Fitting a nanobody to a helix and a loop on a DUF5615 protein

A surface that mixes small, greasy and charged side chains poses a chemical problem: a binder must cover the nonpolar parts without leaving buried polar groups short of partners. The site here, a helix and a neighboring loop on a bacterial DUF5615 domain-containing protein, is such a surface.

The target sequence: MKVLFDQGVPAPLRTFLSGHSVETAYEKGWQQLKNGELLNEAEQSNYDIFITTDQNLKYQQALANRRISIIVLSTTSWPKIRTQTSLVIAAIDRAKSNSFEEVLFNT

The starting nanobody: EVQLVESGGGVVQPGGSLRLSCVASRIIPRLDVAAWYRQTPGNQRDWLATITSRDITYYADSVKGRFTVSRDNAKNTVYLQMNSLRPEDTALYYCRDSITGYWGQGTLVTVSS

Here is the predicted structure of the unmutated complex.
């Protein structure tokens, strides 16, 4: 699948997603876009999944009609994410058009 | 070079059971995160279940309570136990390595009276 990382997502996570095409907002030149603009660009570029650490996204956007799947990581901490990357991979497995899921990381 | 091989498909009556197996080949030395999908003609592959390296399992609502995913790491094998099968479970069933994205060739399950 074609996956876009928001700038808050730790870049090393991409090495655990080798079965997917992963790009970052920075690599696309989209680092200045606000959430609504970023999601619009991602959909127009045919990304399947948008991964973000912005936990407020569910309150900021009407998500019901977007085709892109949204995954929210509950932490920006690479040490916490690194030991639990299978939770992110499983969330990607569950992702469908228009889906929204928050991945919670425990210690 | 075959990466994943599904087996155990066949014809079964409604209410019946089947156990599918997925064996990983040399290219995939360990199935850390594996998933099962199914596909009916003209449709996308539907996710059914995922099992993680810590044996945490996830199920689609359509199969929860009827299907069980499990693993045997010594055999590099993942299983899908399918109980209480219905005609709508008729599909081609695929195993996937969720990390590398490799797919198996599929095994056909037909639920027919």
């Amino acid at each position: 699948m074609k996956v876009l990382f928001d700038q808050g997502v730790p870049a090393p996570l991409r090495t655990f997603l080798s079965g997917h095409s992963v790009e970052t907002a920075y690599e696309k030149g989209w680092q200045q876009l606000k959430n609504g603009e970023l999601l619009n660009e991602a959909e127009q570029s045919n990304y399947d999944i948008f991964i973000t650490t912005d936990q407020n996204l569910k309150y900021q956007q009407a998500l019901a009609n977007r085709r892109i799947s949204i995954i929210v990581l509950s932490t920006t901490s690479w040490p916490k994410i690194r030991t639990q990357t299978s939770l992110v991979i499983a969330a990607i497995d569950r992702a469908k058009s228009n889906s929204f899921e928050e991945v919670l990381f425990n210690t | 070079e075959v990466q994943l091989v599904e087996s155990g498909g066949g014809v079964v009556q409604p209410g019946g059971s089947l156990r599918l197996s997925c064996v990983a080949s040399r290219i995939i030395p360990r199935l850390d995160v594996a998933a099962w999908y199914r596909q009916t003609p003209g449709n996308q592959r539907d996710w059914l279940a995922t099992i993680t390296s810590r044996d945490i399992t996830y199920y689609a609502d359509s199969v929860k309570g009827r299907f069980t995913v499990s693993r045997d790491n010594a055999k590099n094998t993942v299983y899908l136990q399918m109980n209480s099968l219905r005609p709508e479970d008729t599909a081609l069933y695929y195993c996937r390595d969720s990390i590398t994205g490799y797919w198996g060739q599929g095994t056909l399950v037909t639920v027919s009276s």

Residues are numbered sequentially along each chain, without an antibody numbering scheme. All structures and binding effects here are predicted, and none is measured. Each candidate edits the current lead, initially the starting nanobody, and is compared with it.

1. Problem: What does R54D do in CDR2, where the binder's arginine only grazes target Q84? Solution: Computed binding goes up, and this becomes the current lead. The aspartate has no lasting contact with the target, so contacts don't explain the gain, though the charge reversal may matter.

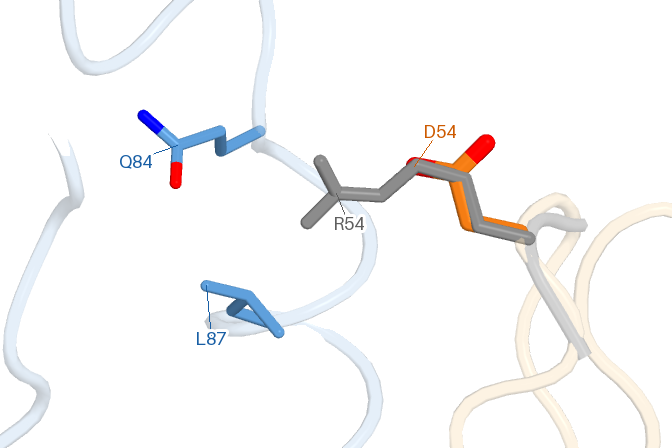
R54D near target Q84 and L87, with the old side chain gray, the new one orange and target residues blue. Throughout, dashed lines are the polar contacts of just the one model drawn; some don't hold up in repeat predictions, and the text doesn't count them.

2. Problem: Binder Y58, in CDR2, rests against target A90 and R94. What happens when Y58F removes its hydroxyl? Solution: Computed binding holds about level, and the lead keeps tyrosine. Phenylalanine covers the same residues, suggesting that the ring does the work.

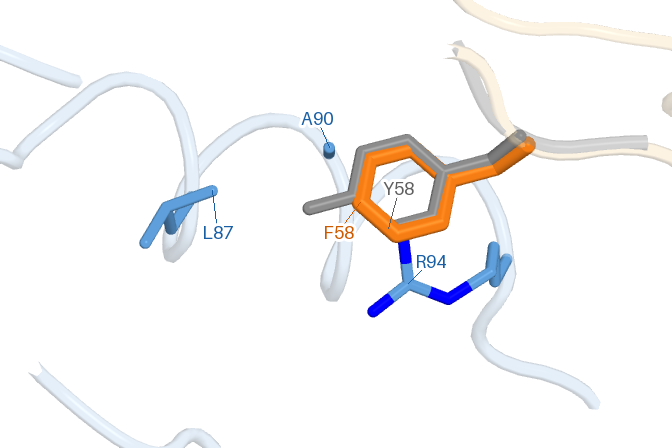
Y58F with target L87, A90 and R94.

3. Problem: In CDR3, binder I99 lies against target I89 and hydrogen-bonds through its backbone to target S18 and G19. How does I99P fare? Solution: The edit is expected to help and is carried forward. Proline retains those contacts and adds a backbone-to-backbone bond with S18. Its ring may hold CDR3 in a shape that suits the target loop.

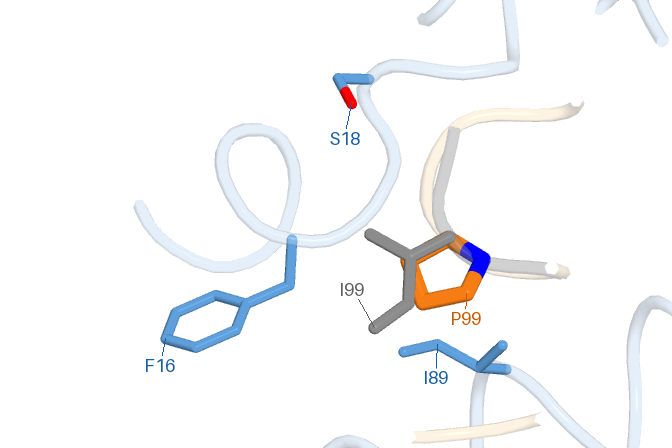
I99P with target F16, S18 and I89.

4. Problem: Binder T52, in CDR2, sits against target S86. What comes of T52V, which trades a hydroxyl for a methyl? Solution: Predicted binding hardly moves, so threonine stays. Valine only brushes target S86 and A90, and its similar size probably makes it an adequate substitute.

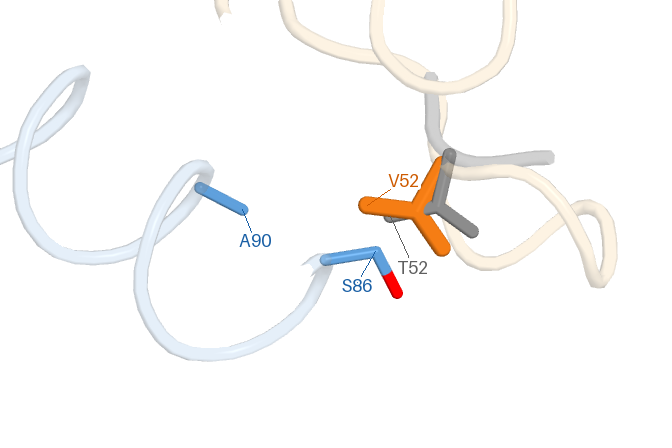
T52V with target S86 and A90.

5. Problem: Binder D32 in CDR1 has no regular target contact, S53 in CDR2 skims target S86, and P99 meets target S18, G19 and I89. What does D32A+S53W+P99D do? Solution: Computed binding goes down sharply, and the candidate has no reliable placement on the target. A charge beside greasy I89 is a plausible cause, but the edits can't be separated.

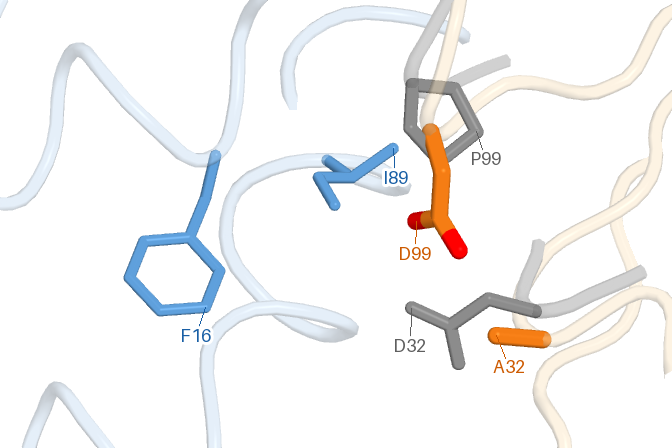
P99D and D32A with target F16 and I89.

6. Problem: What if Y58Q puts a flexible amide where the binder's ring covers target A90 and R94? Solution: This is expected to hurt badly, and no convincing complex emerges. Since phenylalanine is tolerated, the likely loss is the flat aromatic face lying over alanine and the arginine side chain.

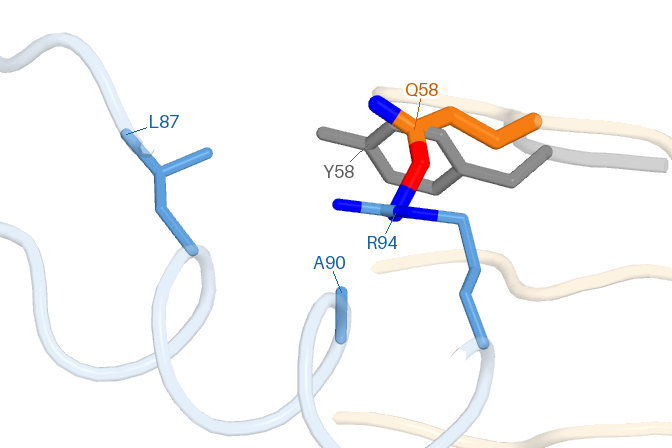
Y58Q with target L87, A90 and R94.

7. Problem: In CDR2, binder T50 touches target A90 and hydrogen-bonds to target D93. In CDR3, T100 grazes target S18 and G19, and G101 grazes G19. What follows from T50I+T100R+G101D? Solution: Computed binding goes up, and all three edits enter the lead. I50 fits against target A90, D93 and R94, D101 settles on target G19 and H20, and R100 remains peripheral. Target D93 also gains a salt bridge from binder R96, while binder Y37 hydrogen-bonds to its side chain and backbone. That network may explain the gain, but this candidate can't credit any single edit.

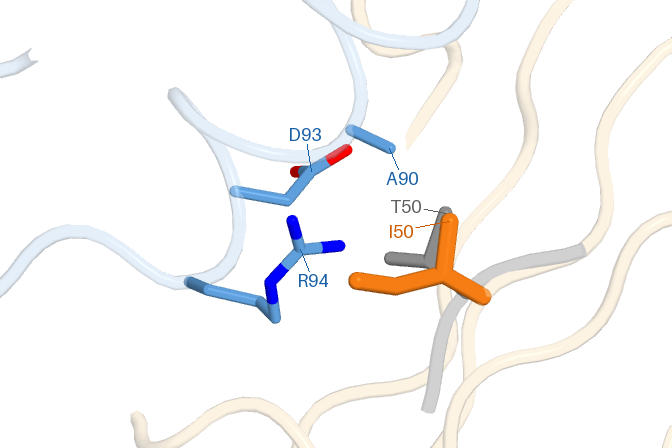
T50I with target A90, D93 and R94.

8. Problem: Binder I50 now contacts target A90, D93 and R94. What does reverting it with I50T do? Solution: Computed binding is about the same, and the lead keeps isoleucine. Threonine touches A90 and regains its hydrogen bond to D93, while binder Y37 loses its bond to that side chain. The arrangements seem interchangeable, which points toward the CDR3 edits as the source of the previous gain.

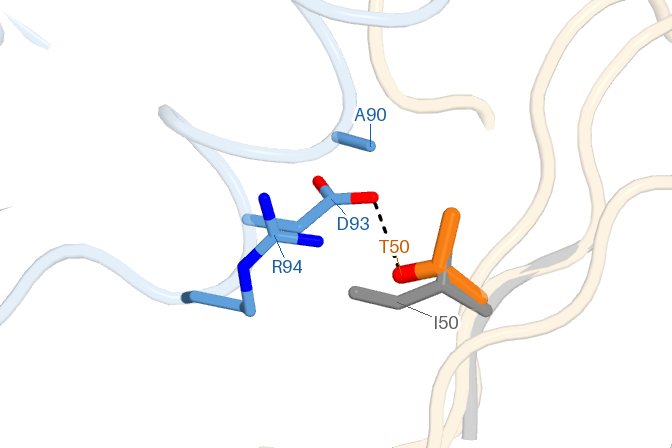
I50T with target A90, D93 and R94.

9. Problem: Binder I56 in CDR2 brushes target L87, R96 forms the salt bridge with target D93, and R100 skims target S18 and G19. How does I56F+R96L+R100S fare? Solution: Predicted binding falls steeply, leaving no trustworthy pose. Leucine cannot pair with the charge on D93, which makes R96L a suspect, although the other edits could contribute.

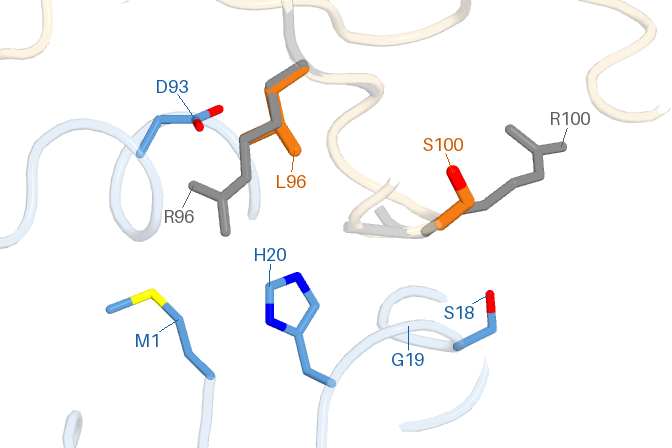
R96L and R100S, laid onto the lead's pose, with target M1, S18, G19, H20 and D93.

10. Problem: What does T52L do where the binder's threonine meets target S86? Solution: It is expected to hurt severely, and the binder finds no dependable position. Threonine and valine are both compact and branch close to the backbone, so the longer leucine probably doesn't fit.

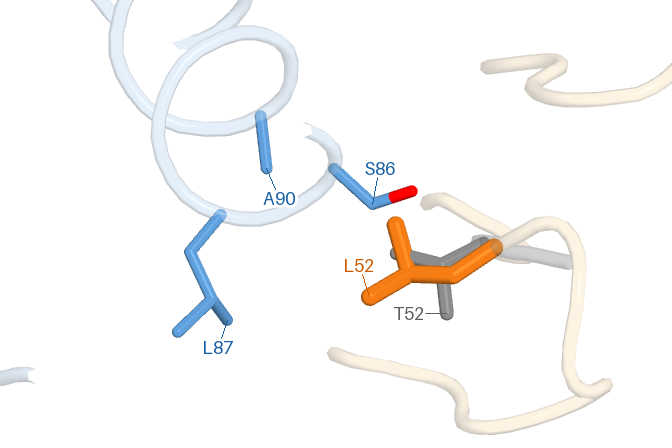
T52L with target S86, L87 and A90.

11. Problem: Binder I50 lies on target A90, D93 and R94, Y58 on A90 and R94, and D101 on target G19 and H20. What is the effect of I50M+Y58K+D101K? Solution: Computed binding goes far down, with no credible complex. Lysine at 58 removes the ring and could bring positive charge near R94, but the longer methionine or the charge reversal at 101 may share the blame.

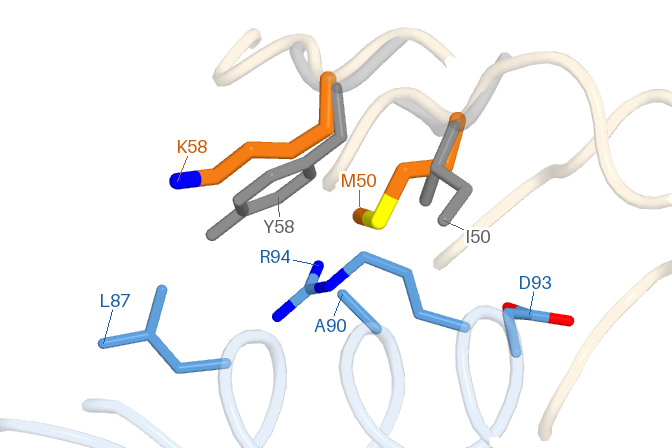
I50M and Y58K, laid onto the lead's pose, with target L87, A90, D93 and R94.

12. Problem: What happens when Y58G removes the binder side chain that lies across target A90 and R94? Solution: The predicted loss of binding is large, and the pose becomes uncertain. As with glutamine, the missing aromatic surface is the likely reason, and glycine may also loosen the strand.

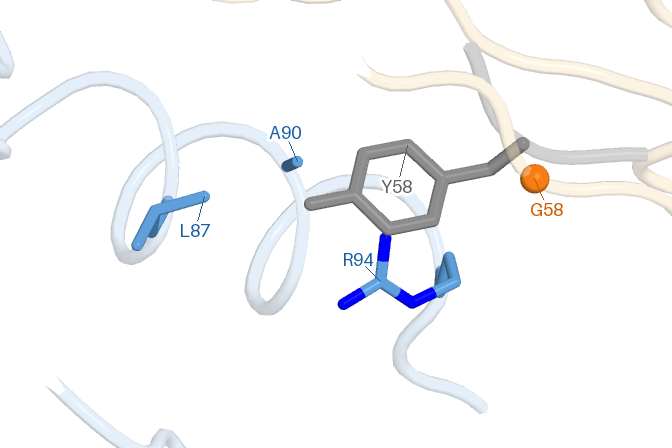
Y58G with target L87, A90 and R94.

13. Problem: In CDR3, binder S98 hydrogen-bonds to target D93 and, through its backbone, to target H20. What does S98A change? Solution: Computed binding goes down heavily. Alanine makes neither bond and only grazes target H20, I89 and D93, while binder D101 slips off H20. Binder R96 adds packing on D93 and P99 adds a backbone bond to target S18, without making up the loss. The hydroxyl probably both satisfies D93 and positions CDR3.

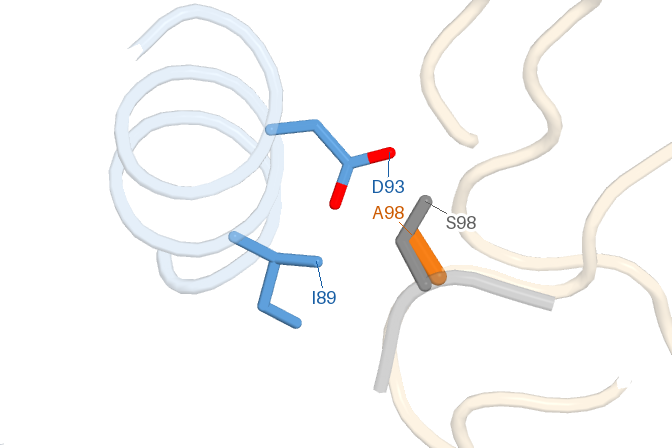
S98A with target I89 and D93.

14. Problem: Binder A35, in CDR1, barely reaches target D93, Y58 covers target A90 and R94, and P99 meets target S18, G19 and I89. What about A35V+Y58W+P99M? Solution: The combination is expected to hurt. Valine presses on D93, tryptophan extends to target L87, and methionine still contacts S18, G19 and I89. However, binder Y37 loses its hydrogen bonds to D93, and binder I50 leaves A90. The added bulk may disturb the fit, though no edit can be singled out.

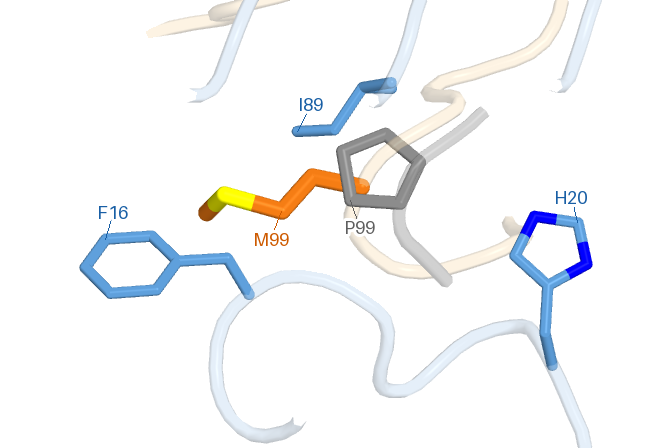
P99M with target F16, H20 and I89.

15. Problem: What does I50G do at the spot where the binder's isoleucine meets target A90, D93 and R94? Solution: Computed binding drops a long way. Glycine makes no sustained contact, and binder Y37 loses its bond to the D93 side chain. That bond also vanishes with threonine, at little predicted cost, so an unfilled gap or a looser backbone is the likelier cause.

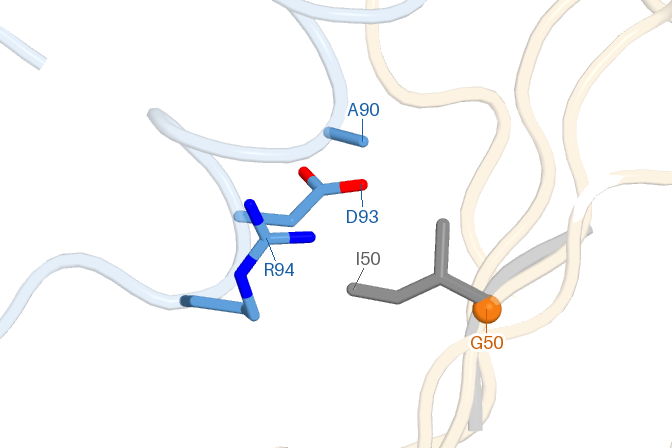
I50G with target A90, D93 and R94.

16. Problem: In the current lead, binder S53 in CDR2 has no persistent contact with the target. What does S53Y do? Solution: Computed binding goes up, and the edit is kept. Tyrosine makes no steady target contact either, so the contacts leave this gain unexplained.

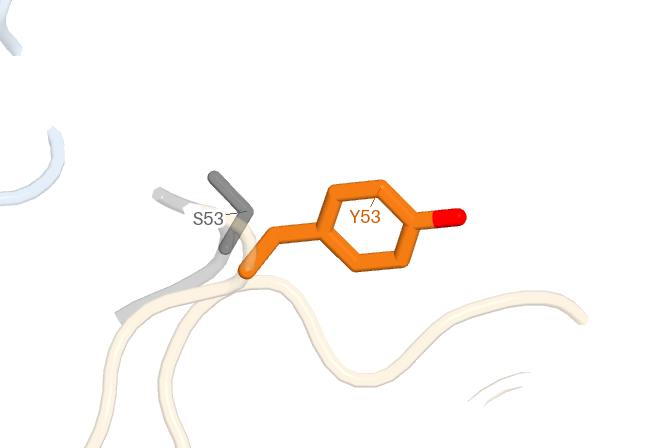
S53Y, with no target residue close enough to be drawn.

The best design overall carries T50I+S53Y+R54D+I99P+T100R+G101D. It has a confidently modelled interface, and its predicted binding is far better than that of the starting nanobody.

Its sequence: EVQLVESGGGVVQPGGSLRLSCVASRIIPRLDVAAWYRQTPGNQRDWLAIITYDDITYYADSVKGRFTVSRDNAKNTVYLQMNSLRPEDTALYYCRDSPRDYWGQGTLVTVSS

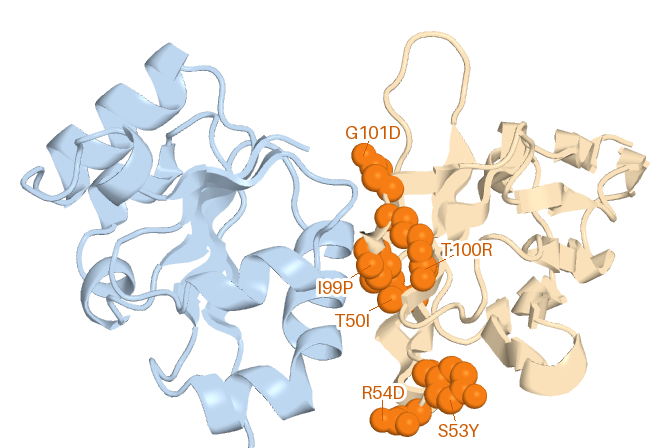
The final complex, with the target pale blue, the binder pale orange and side chains that differ from the start as orange spheres.

What does this target want? The predictions favor polar partners around target D93, supplied by the binder's S98 hydroxyl, R96 charge and Y37 hydroxyl. Of these, only serine is probed alone, and its removal is predicted to be very costly.

Along the rest of the helix, they favor a close fit. Binder position 58 needs an aromatic ring, tyrosine or phenylalanine, over target A90 and R94. Position 50 takes isoleucine or threonine, and position 52 needs compact threonine or valine beside target S86. Binder V33 and W47, never edited, complete the packing.

At the target loop, the predictions favor proline at binder position 99, bonding through its backbone to S18 and G19 while touching I89 on the helix. R100 and D101 are favored as a pair, with the aspartate against target G19 and H20. Binder Y53 and D54 are also expected to help, for reasons the contacts don't reveal.

The clearest things to avoid, by these predictions, are glycine at binder position 50, leucine at 52, glutamine or glycine at 58, and alanine at 98.